One phenylalanine gives this site its character: a broad aromatic ring on a target helix, offering a greasy surface beside several charged neighbors. The target is the RNA polymerase subunit sigma-70 from Acidobacteriota, and the sequence shown may be only one domain of it. Sigma factors guide bacterial RNA polymerase to promoters. The binder is a minibinder built from short helices.

Target sequence: MTKEPGAVTELLQQWRTGDRKAESRLFEVLMPDLRRIAARLFRGERSGHTLQPTALVNEAFFRLARAKNIDWQDRGHFLAIAAVIMRRLLIDHARSHPEVEFLPLEGLPEGLLAESTPLEQAIAMNALLDDLGQESPQQRIVAELKFTLGFTDEEAAEALNLKLRTLQREWLRARKWMFERLTGERS

Starting binder sequence: SQEELLELLRRLGRKAKDNKPGRIIYFLAVRIAGGDPELIEKAKRKFRIAEERGEFPAEEFLERLR

This is the structural model for those sequences.
């Protein structure tokens, strides 16, 4: 077998302990995944704007490299945290640059809520996911893979080294918790 | 029944035209419910009550958004 899922996990462990060779190798191995995350968040520039998808990926990786105290468990955890960082970078940039285009959240026709902007939707989703992360860091990771990265249940379970049924249970719990947060239910 | 939820959301959105964070909360709740029948029915019940009482749910989350 030439594919080595444990190889990424091993590189993450080496990086956590300060191994700079592991950092460079992780960048090479994970760059395609990072570019796909950026493509899902950001429609790209139509004119001479200062932010490009590649610049977003590079800035996110730079911040990931400086966050060496994060416990990187696997590819799925890394990608979910990368998505968090990229979304926050886009939000911060877009506040000063209204020409930045977010891709709208999937699932509903864009015209249904045309009175709200994709930036406003992204800010609210980020706050909701931050609240979920305070309740359960694991469920936050699952929600990032499912919502932000658009992973299927099978893809998310594989990336997190979880059984499919375990992933599905955590995703349902995350959805229920977030729903209660949004609707104000207390039990 | 998702059609019923979307129509209810549109009515609530019109009543909440001056509360954009509240409208976004309703949108996110429908997005989170997705196609889950249990969550869809919960959303319909909660939003009908909010419509009848003229109240916004999730005051704590609204403050979170400012």
């Amino acid at each position: 077998m030439t594919k080595e899922p444990g190889a990424v996990t091993e590189l993450l462990q080496q990086w956590r302990t300060g191994d700079r060779k592991a950092e460079s190798r992780l960048f090479e191995v994970l760059m395609p995944d990072l570019r796909r995350i950026a493509a899902r968040l950001f429609r790209g520039e139509r004119s001479g704007h200062t932010l490009q998808p590649t610049a977003l990926v590079n800035e996110a990786f730079f911040r990931l490299a400086r966050a060496k105290n994060i416990d990187w468990q696997d590819r799925g955890h890394f990608l979910a945290i990368a998505a968090v960082i990229m979304r926050r970078l886009l939000i911060d940039h877009a506040r000063s640059h209204p020409e930045v285009e977010f891709l709208p959240l999937e699932g509903l026709p864009e015209g249904l809520l045309a009175e709200s902007t994709p930036l406003e939707q992204a800010i609210a989703m980020n706050a909701l996911l931050d609240d979920l992360g305070q309740e359960s860091p694991q469920q936050r990771i699952v929600a990032e893979l499912k919502f932000t990265l658009g992973f299927t249940d099978e893809e998310a379970a594989e990336a997190l080294n979880l059984k499919l049924r375990t992933l599905q249970r955590e995703w349902l719990r995350a959805r229920k918790w977030m729903f209660e947060r949004l609707t104000g239910e207390r039990s | 029944s998702q059609e019923e939820l979307l129509e209810l959301l549109r009515r609530l959105g019109r009543k909440a035209k001056d509360n954009k964070p509240g409208r976004i909360i309703y949108f996110l709740a429908v997005r989170i419910a997705g196609g889950d029948p249990e969550l869809i029915e919960k959303a319909k019940r909660k939003f009908r009550i909010a419509e009848e009482r003229g109240e916004f749910p999730a005051e704590e989350f609204l403050e979170r958004l400012r």

The phenylalanine is target Phe179. In the starting model, binder helices 2 and 3 both lean on it. Around it lie nonpolar target residues such as Leu112, Ala124 and Leu182, acidic ones such as Glu120 and Asp131, and basic ones such as Arg175 and Lys176. Every structure and every outcome here is computed, not measured, and any of them may be mistaken.

Each mutant below is compared with the template, the best design so far. A mutant predicted to bind better becomes the new template.

**Lys46→Arg**

Problem: Residue 46 of the binder sits on helix 3. Is predicted binding lost with Lys46→Arg?

Solution: No, it is predicted to be gained, and the mutant becomes the template. Lys46 rests against target Thr183 and its side chain hydrogen-bonds to that residue's backbone. Arg46 does both as well, so the listed contacts don't separate the two. Arginine keeps the positive charge and has more hydrogen-bonding groups, which may help at this polar edge.

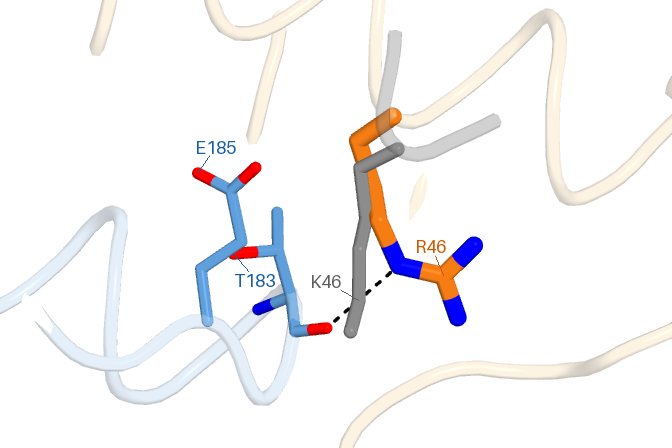
Close-up of Lys46→Arg, with the old side chain in gray, the new one in orange, and target Thr183 and Glu185 in blue. Here and below, any dashes link polar atoms that lie close in one sampled model; the text follows the consensus of the predictions, so the two can differ.

**Leu28→Ile**

Problem: Leu28 lies in the middle of binder helix 2. Should Leu28→Ile be considered a gain-of-binding mutation?

Solution: No, predicted binding is about neutral, and the template stays as it is. Leu28 nestles against target Ala124, Met125 and Leu182. Ile28 keeps all three and adds Leu105. Elsewhere, binder Lys42 gains a salt bridge with Glu180, while Phe27 loses Gln121 and Ile32 loses Leu128 and Phe179. Both side chains are nonpolar and equal in size, which fits the small predicted effect.

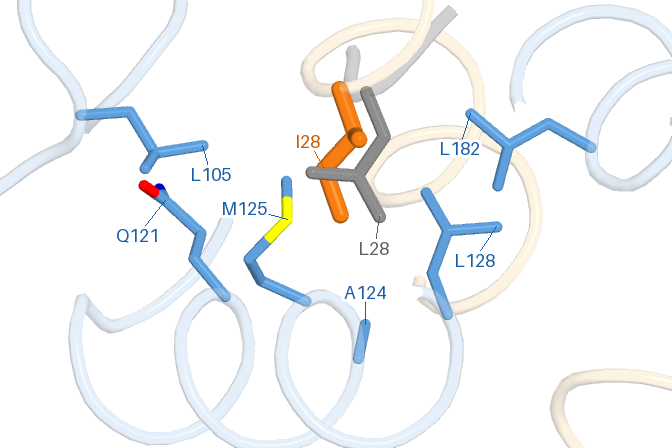
Close-up of Leu28→Ile beside target Leu105, Gln121, Ala124, Met125, Leu128 and Leu182.

**Val30→Ile**

Problem: Val30 is two residues further along helix 2. Val30→Ile: keep or toss, binding-wise?

Solution: Toss; binding is predicted to worsen. Val30 touches target Leu108, and so does Ile30. Nearby, binder Arg23 gains a hydrogen bond to the backbone of Glu115, and Lys20 no longer touches Ser116. Isoleucine is slightly larger than valine, and the added bulk may be unwelcome here, though the contacts don't prove it.

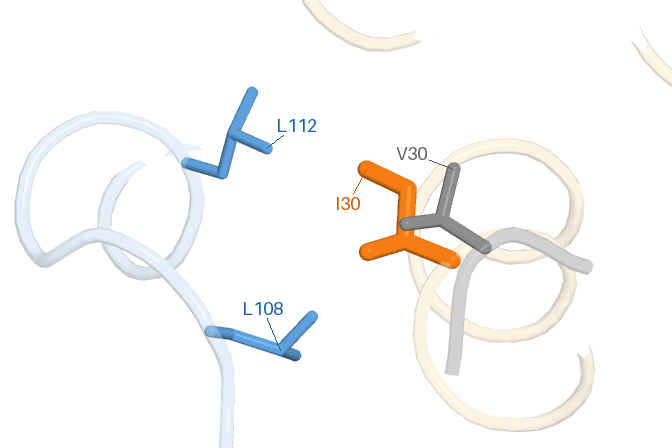
Close-up of Val30→Ile beside target Leu108 and Leu112.

**Leu28→Phe**

Problem: Back at position 28 on helix 2, the replacement is now aromatic. What is the expected affinity change for the Leu28→Phe mutant?

Solution: A large decrease. Phe28 keeps Leu28's neighbors, Ala124, Met125 and Leu182, and also reaches target Leu105, Gln121 and Phe147. Binder Phe27 picks up Leu112 but loses Gln121, and Ile32 loses Leu128. More contacts, then, don't guarantee better predicted binding. Phenylalanine is bulkier than leucine or isoleucine, and that size may strain a tightly filled spot.

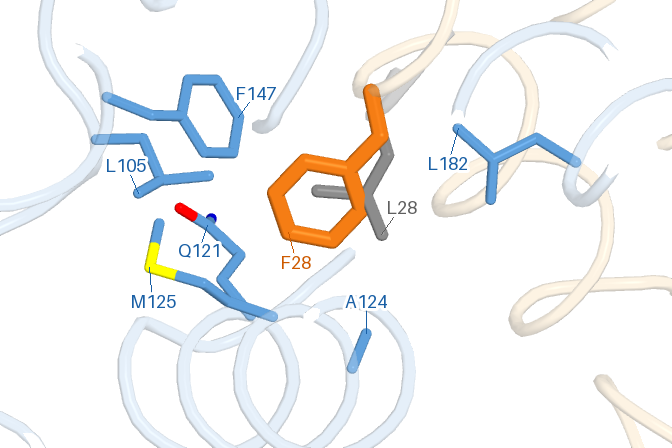
Close-up of Leu28→Phe beside target Leu105, Gln121, Ala124, Met125, Phe147 and Leu182.

**Arg10→Met**

Problem: Arg10 sits on binder helix 1. Is predicted binding lost with Arg10→Met?

Solution: Yes, it is predicted to decline. Arg10 lies against target Leu112, and Met10 does the same. The only other listed change is that binder Lys20 lets go of Ser116. The mutation swaps a positive charge for a nonpolar side chain, yet the template shows no charged partner for Arg10, so the contacts leave the decline unexplained.

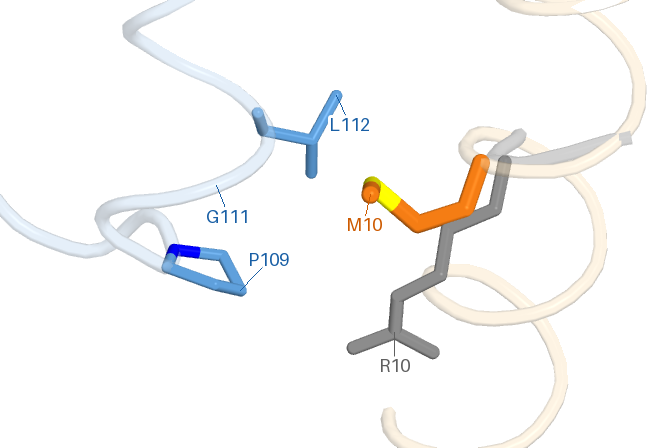
Close-up of Arg10→Met beside target Pro109, Gly111 and Leu112.

**Gly22→Ala**

Problem: Gly22 is on helix 2, away from the target. Should Gly22→Ala be considered a gain-of-binding mutation?

Solution: Yes, it is predicted to gain binding, and Ala22 is carried forward in the template. Neither glycine nor alanine makes a steady contact with the target. Binder Lys20 again loses Ser116, this time alongside a better prediction, so that loss alone is a poor guide. Alanine adds just one small nonpolar group, and nothing at the interface explains the gain.

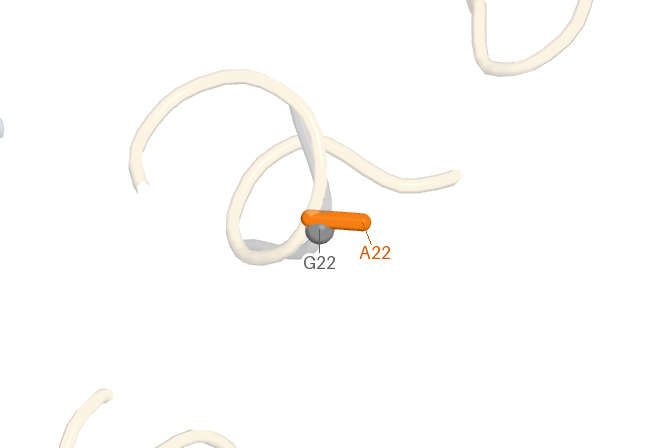
Close-up of Gly22→Ala, where no target residue is close enough to be drawn.

**Leu65→Met**

Problem: Leu65 is near the end of the chain, on binder helix 4. Leu65→Met: keep or toss, binding-wise?

Solution: Toss; the prediction is for weaker binding. Leu65 sits against target Ala124, and Met65 keeps that contact. Both side chains are nonpolar, so the broad chemistry is preserved. Methionine is longer and more flexible, which may suit this position less well, but the contact list itself shows no loss.

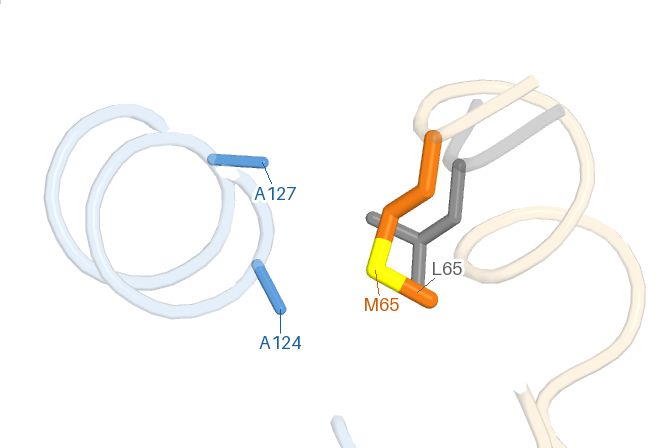
Close-up of Leu65→Met beside target Ala124 and Ala127.

**Gly34→Asp with Ala43→Gly**

Problem: This mutant carries two mutations, Gly34→Asp in the loop after helix 2 and Ala43→Gly on helix 3. What is the expected affinity change for the pair?

Solution: An increase, and both mutations enter the template. Gly34 has no steady target contact, while Asp34 just reaches Arg175. Ala43 rests on Phe179, whereas Gly43 only grazes it. Around them, binder Val30 gains Pro109 and Leu112, and Ala33 gains Phe179; Leu9 loses Leu112, and Ala29 loses Phe179. Asp34 puts a negative charge near a positive one, which may help, but the two mutations are not tested apart, so neither earns the credit alone.

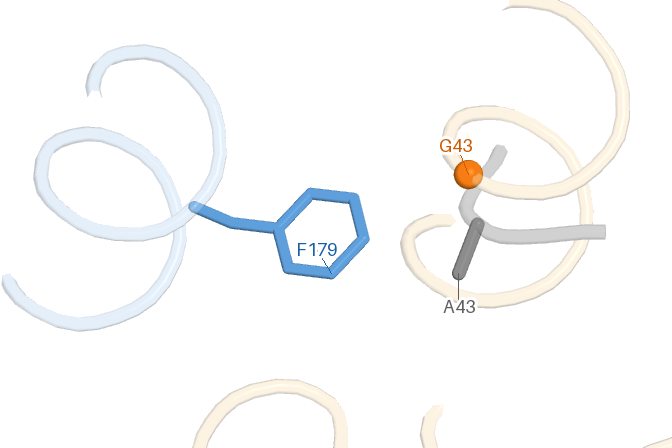
Close-up of Ala43→Gly, one of this mutant's two mutations, beside target Phe179.

**Pro21→Ala**

Problem: Pro21 is near the start of helix 2. Is predicted binding lost with Pro21→Ala?

Solution: Yes, and the predicted drop is large. Neither proline nor alanine steadily touches the target. The one listed change is at a distance: binder Val30 loses Pro109. That seems a thin explanation for so big an effect. Proline is more rigid than alanine, so the mutation may alter the binder's own shape, but the contacts can't confirm this.

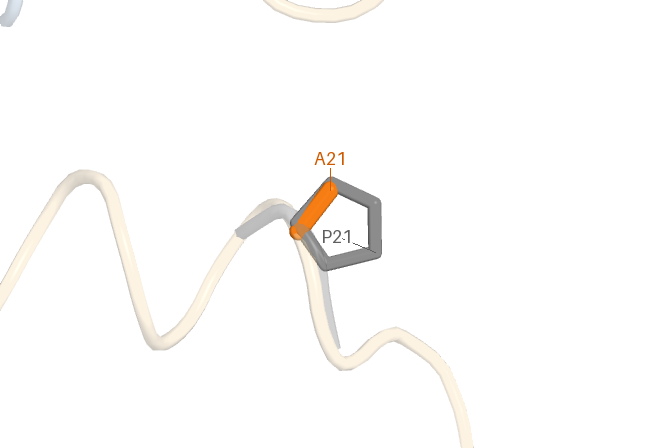
Close-up of Pro21→Ala, where no target residue is close enough to be drawn.

**Leu28→Ile, in the current template**

Problem: The same helix 2 mutation now meets a template that carries Ala22, Asp34 and Gly43 as well as Arg46. Should Leu28→Ile be considered a gain-of-binding mutation here?

Solution: No, it is predicted to lose much of the binding. Leu28 now touches target Ala124 and Leu182; Ile28 keeps both and adds Met125. Other contacts shift: Val30 loses Pro109, Lys42 loses Glu185, and Ala29 gains Phe179. The backbone hydrogen bond to Arg175 passes from Ala33 to Asp34. Position 28 itself looks well served, so the contacts don't clearly explain the fall. The lesson is that a mutation's effect can depend on its surroundings.

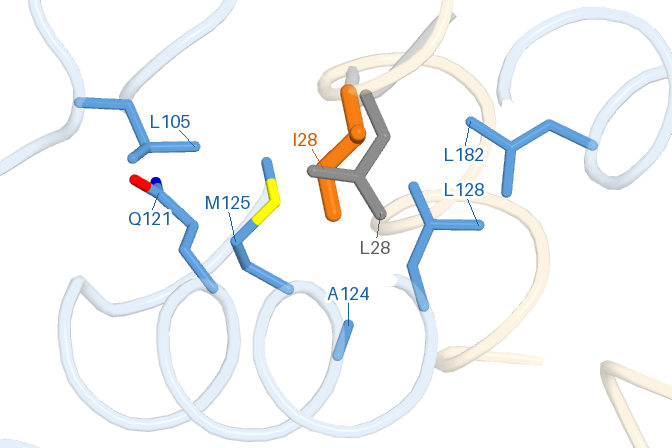
Close-up of Leu28→Ile in the current template, beside target Leu105, Gln121, Ala124, Met125, Leu128 and Leu182.

**Arg10→Tyr with Gly43→Met**

Problem: This mutant changes Arg10 on helix 1 to tyrosine and Gly43 on helix 3 to methionine. The pair: keep or toss, binding-wise?

Solution: Toss; predicted binding is far worse. Arg10 has no steady target contact in this template, while Tyr10 lies on Leu112. Gly43 grazes Phe179, and Met43 settles fully against it. Yet Val30 loses Pro109 and Leu112, and Arg31 loses Leu108. Two larger nonpolar or aromatic surfaces may disturb the neighboring fit, but the blame can't be divided between them.

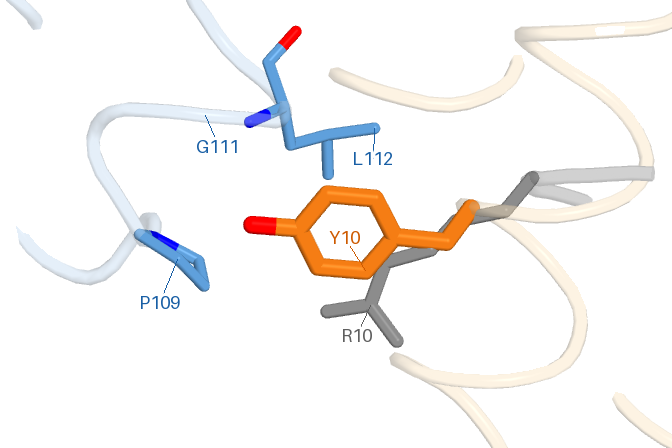
Close-up of Arg10→Tyr, one of this mutant's two mutations, beside target Pro109, Gly111 and Leu112.

**Asn19→Ser**

Problem: Asn19 is in the loop before helix 2. What is the expected affinity change for the Asn19→Ser mutant?

Solution: A decrease. Neither side chain has a steady contact with the target, and no other contact is seen to change. Both residues are polar and uncharged, with serine the smaller. The interface offers no explanation for this result.

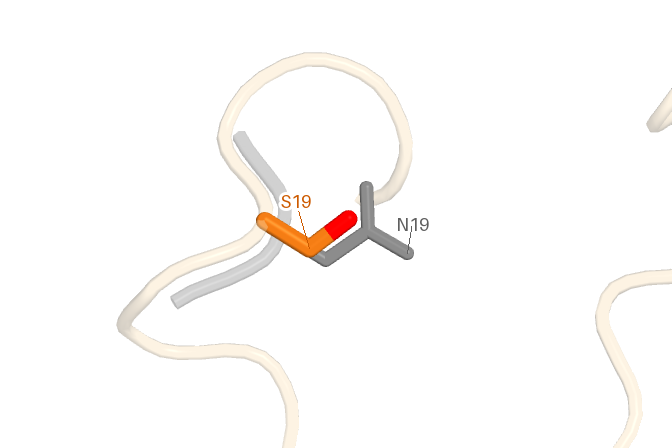
Close-up of Asn19→Ser, where no target residue is close enough to be drawn.

**Glu38→Trp**

Problem: Glu38 is on binder helix 3. Is predicted binding lost with Glu38→Trp?

Solution: Yes, it is predicted to decline. Glu38 forms a salt bridge with target Lys176. Trp38 makes no steady contact at all, and binder Lys42 also loses Glu185. Tryptophan is large and aromatic but carries no charge, so losing the attraction to Lys176 is a likely part of the decline.

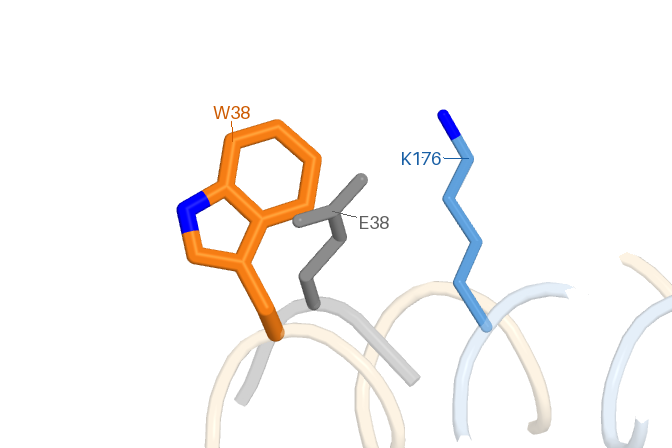
Close-up of Glu38→Trp beside target Lys176.

**Arg64→His**

Problem: Arg64 is on helix 4, near the end of the binder. Should Arg64→His be considered a gain-of-binding mutation?

Solution: No, it is predicted to lose much of the binding. Arg64 touches target Ala127, hydrogen-bonds through its side chain to that residue's backbone, and forms a salt bridge with Asp131. His64 keeps only the touch on Ala127. The mutation also removes a like charge near target Arg181, and binder Ala29 gains Phe179, but neither appears to compensate. Histidine is shorter and usually uncharged, which probably costs the link to Asp131.

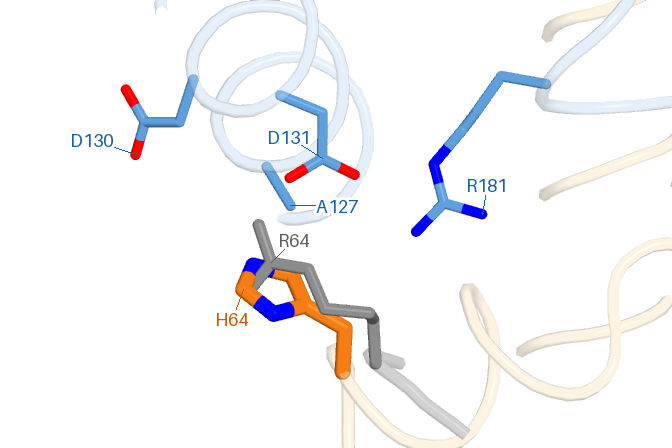
Close-up of Arg64→His beside target Ala127, Asp130, Asp131 and Arg181.

**Leu65→Tyr**

Problem: Position 65 on helix 4 returns, now with an aromatic replacement. Leu65→Tyr: keep or toss, binding-wise?

Solution: Toss; binding is predicted to be far worse. Leu65 sits against target Ala124, and Tyr65 has no steady contact there. Binder Val30 also loses Leu112. Tyrosine is larger than leucine and bears a polar hydroxyl, so it may be a poor match for this small nonpolar spot.

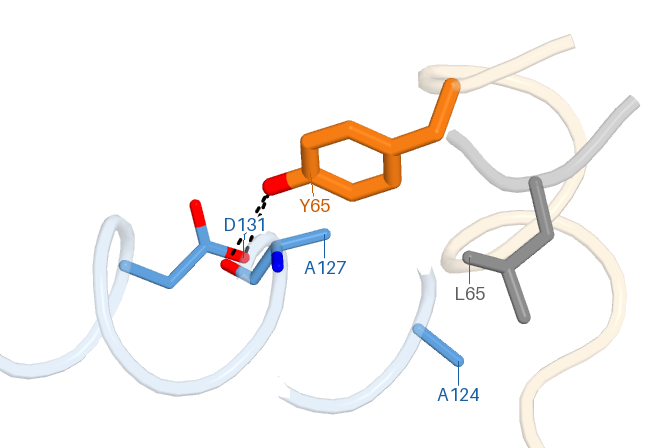
Close-up of Leu65→Tyr beside target Ala124, Ala127 and Asp131.

**Gln2→Glu with Asn19→Ser**

Problem: This mutant joins Gln2→Glu, near the start of helix 1, to Asn19→Ser in the loop before helix 2. What is the expected affinity change?

Solution: A decrease. None of the four side chains, old or new, steadily touches the target. Binder Asp36 gains a salt bridge with Arg175, but this doesn't bring the mutant up to the template. Asn19→Ser alone is also predicted to weaken binding, so it may contribute; the effect of Gln2→Glu by itself remains unknown.

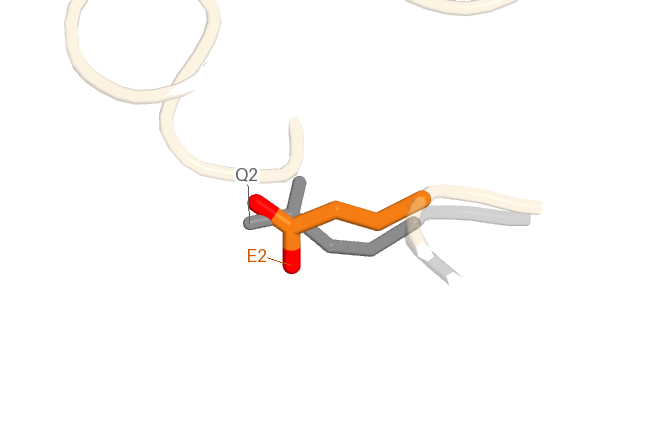
Close-up of Gln2→Glu, one of this mutant's two mutations, where no target residue is close enough to be drawn.

**Asp36→Ser**

Problem: Asp36 lies in the loop between helices 2 and 3. Is predicted binding lost with Asp36→Ser?

Solution: Yes, it is predicted to decline. Asp36 makes faint contact with target Leu172 and Arg175, and Ser36 keeps only the faint touch on Arg175. Val30 loses Pro109 and Leu112, Ala29 gains Phe179, and the backbone hydrogen bond to Arg175 moves from Ala33 to Asp34. Serine has no negative charge to offer the positive Arg175, which may matter.

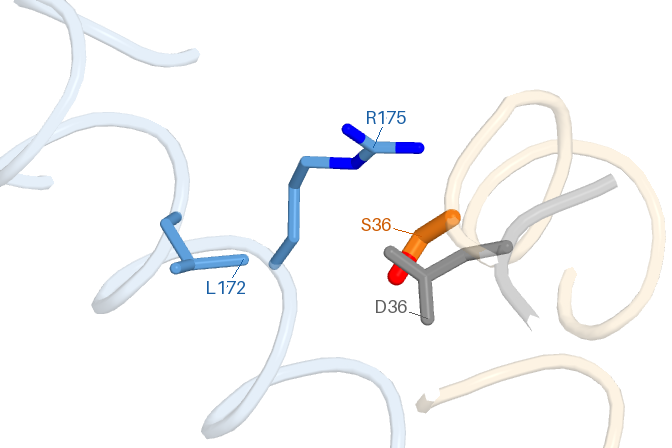
Close-up of Asp36→Ser beside target Leu172 and Arg175.

**What this target wants from a binder**

The best design is the template that carries Arg46, Ala22, Asp34 and Gly43. It is predicted to bind far better than the starting design.

Final binder sequence: SQEELLELLRRLGRKAKDNKPARIIYFLAVRIADGDPELIEKGKRRFRIAEERGEFPAEEFLERLR

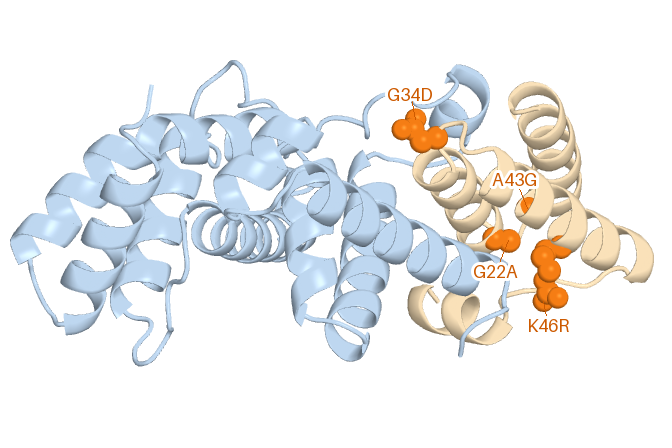
The whole final complex, with the target in pale blue, the binder in pale orange, and the side chains that differ from the start as orange spheres.

The predictions favor a nonpolar core on binder helix 2. Phe27, Leu28, Val30 and Ile32 cover a surface that includes target Leu112, Ala124, Leu182 and Phe179. Leucine is the safest choice at 28: isoleucine is neutral in one template and far worse in another, and phenylalanine is far worse. Valine is favored over isoleucine at 30. On helix 4, leucine at 65 is favored over methionine and, more strongly, over tyrosine.

Around that core, charges should match. The predictions favor a negative residue at 38 facing Lys176, arginine at 64 facing Asp131, and arginine at 46 beside the backbone of Thr183. Keeping aspartate at 36, near Arg175, is also favored. Asp34 may help in the same way, but it arrives together with Gly43, so its own value is unsettled.

Some positions matter without touching the target. Alanine at 22, proline at 21 and asparagine at 19 are favored for reasons the contacts don't reveal. Arginine at 10 is favored over methionine, while tyrosine there is tested only alongside Met43.

What to avoid is extra bulk added merely to gain contacts, and the loss of a charge that has an opposite partner. A fuller contact list is not, by itself, a better predicted binder.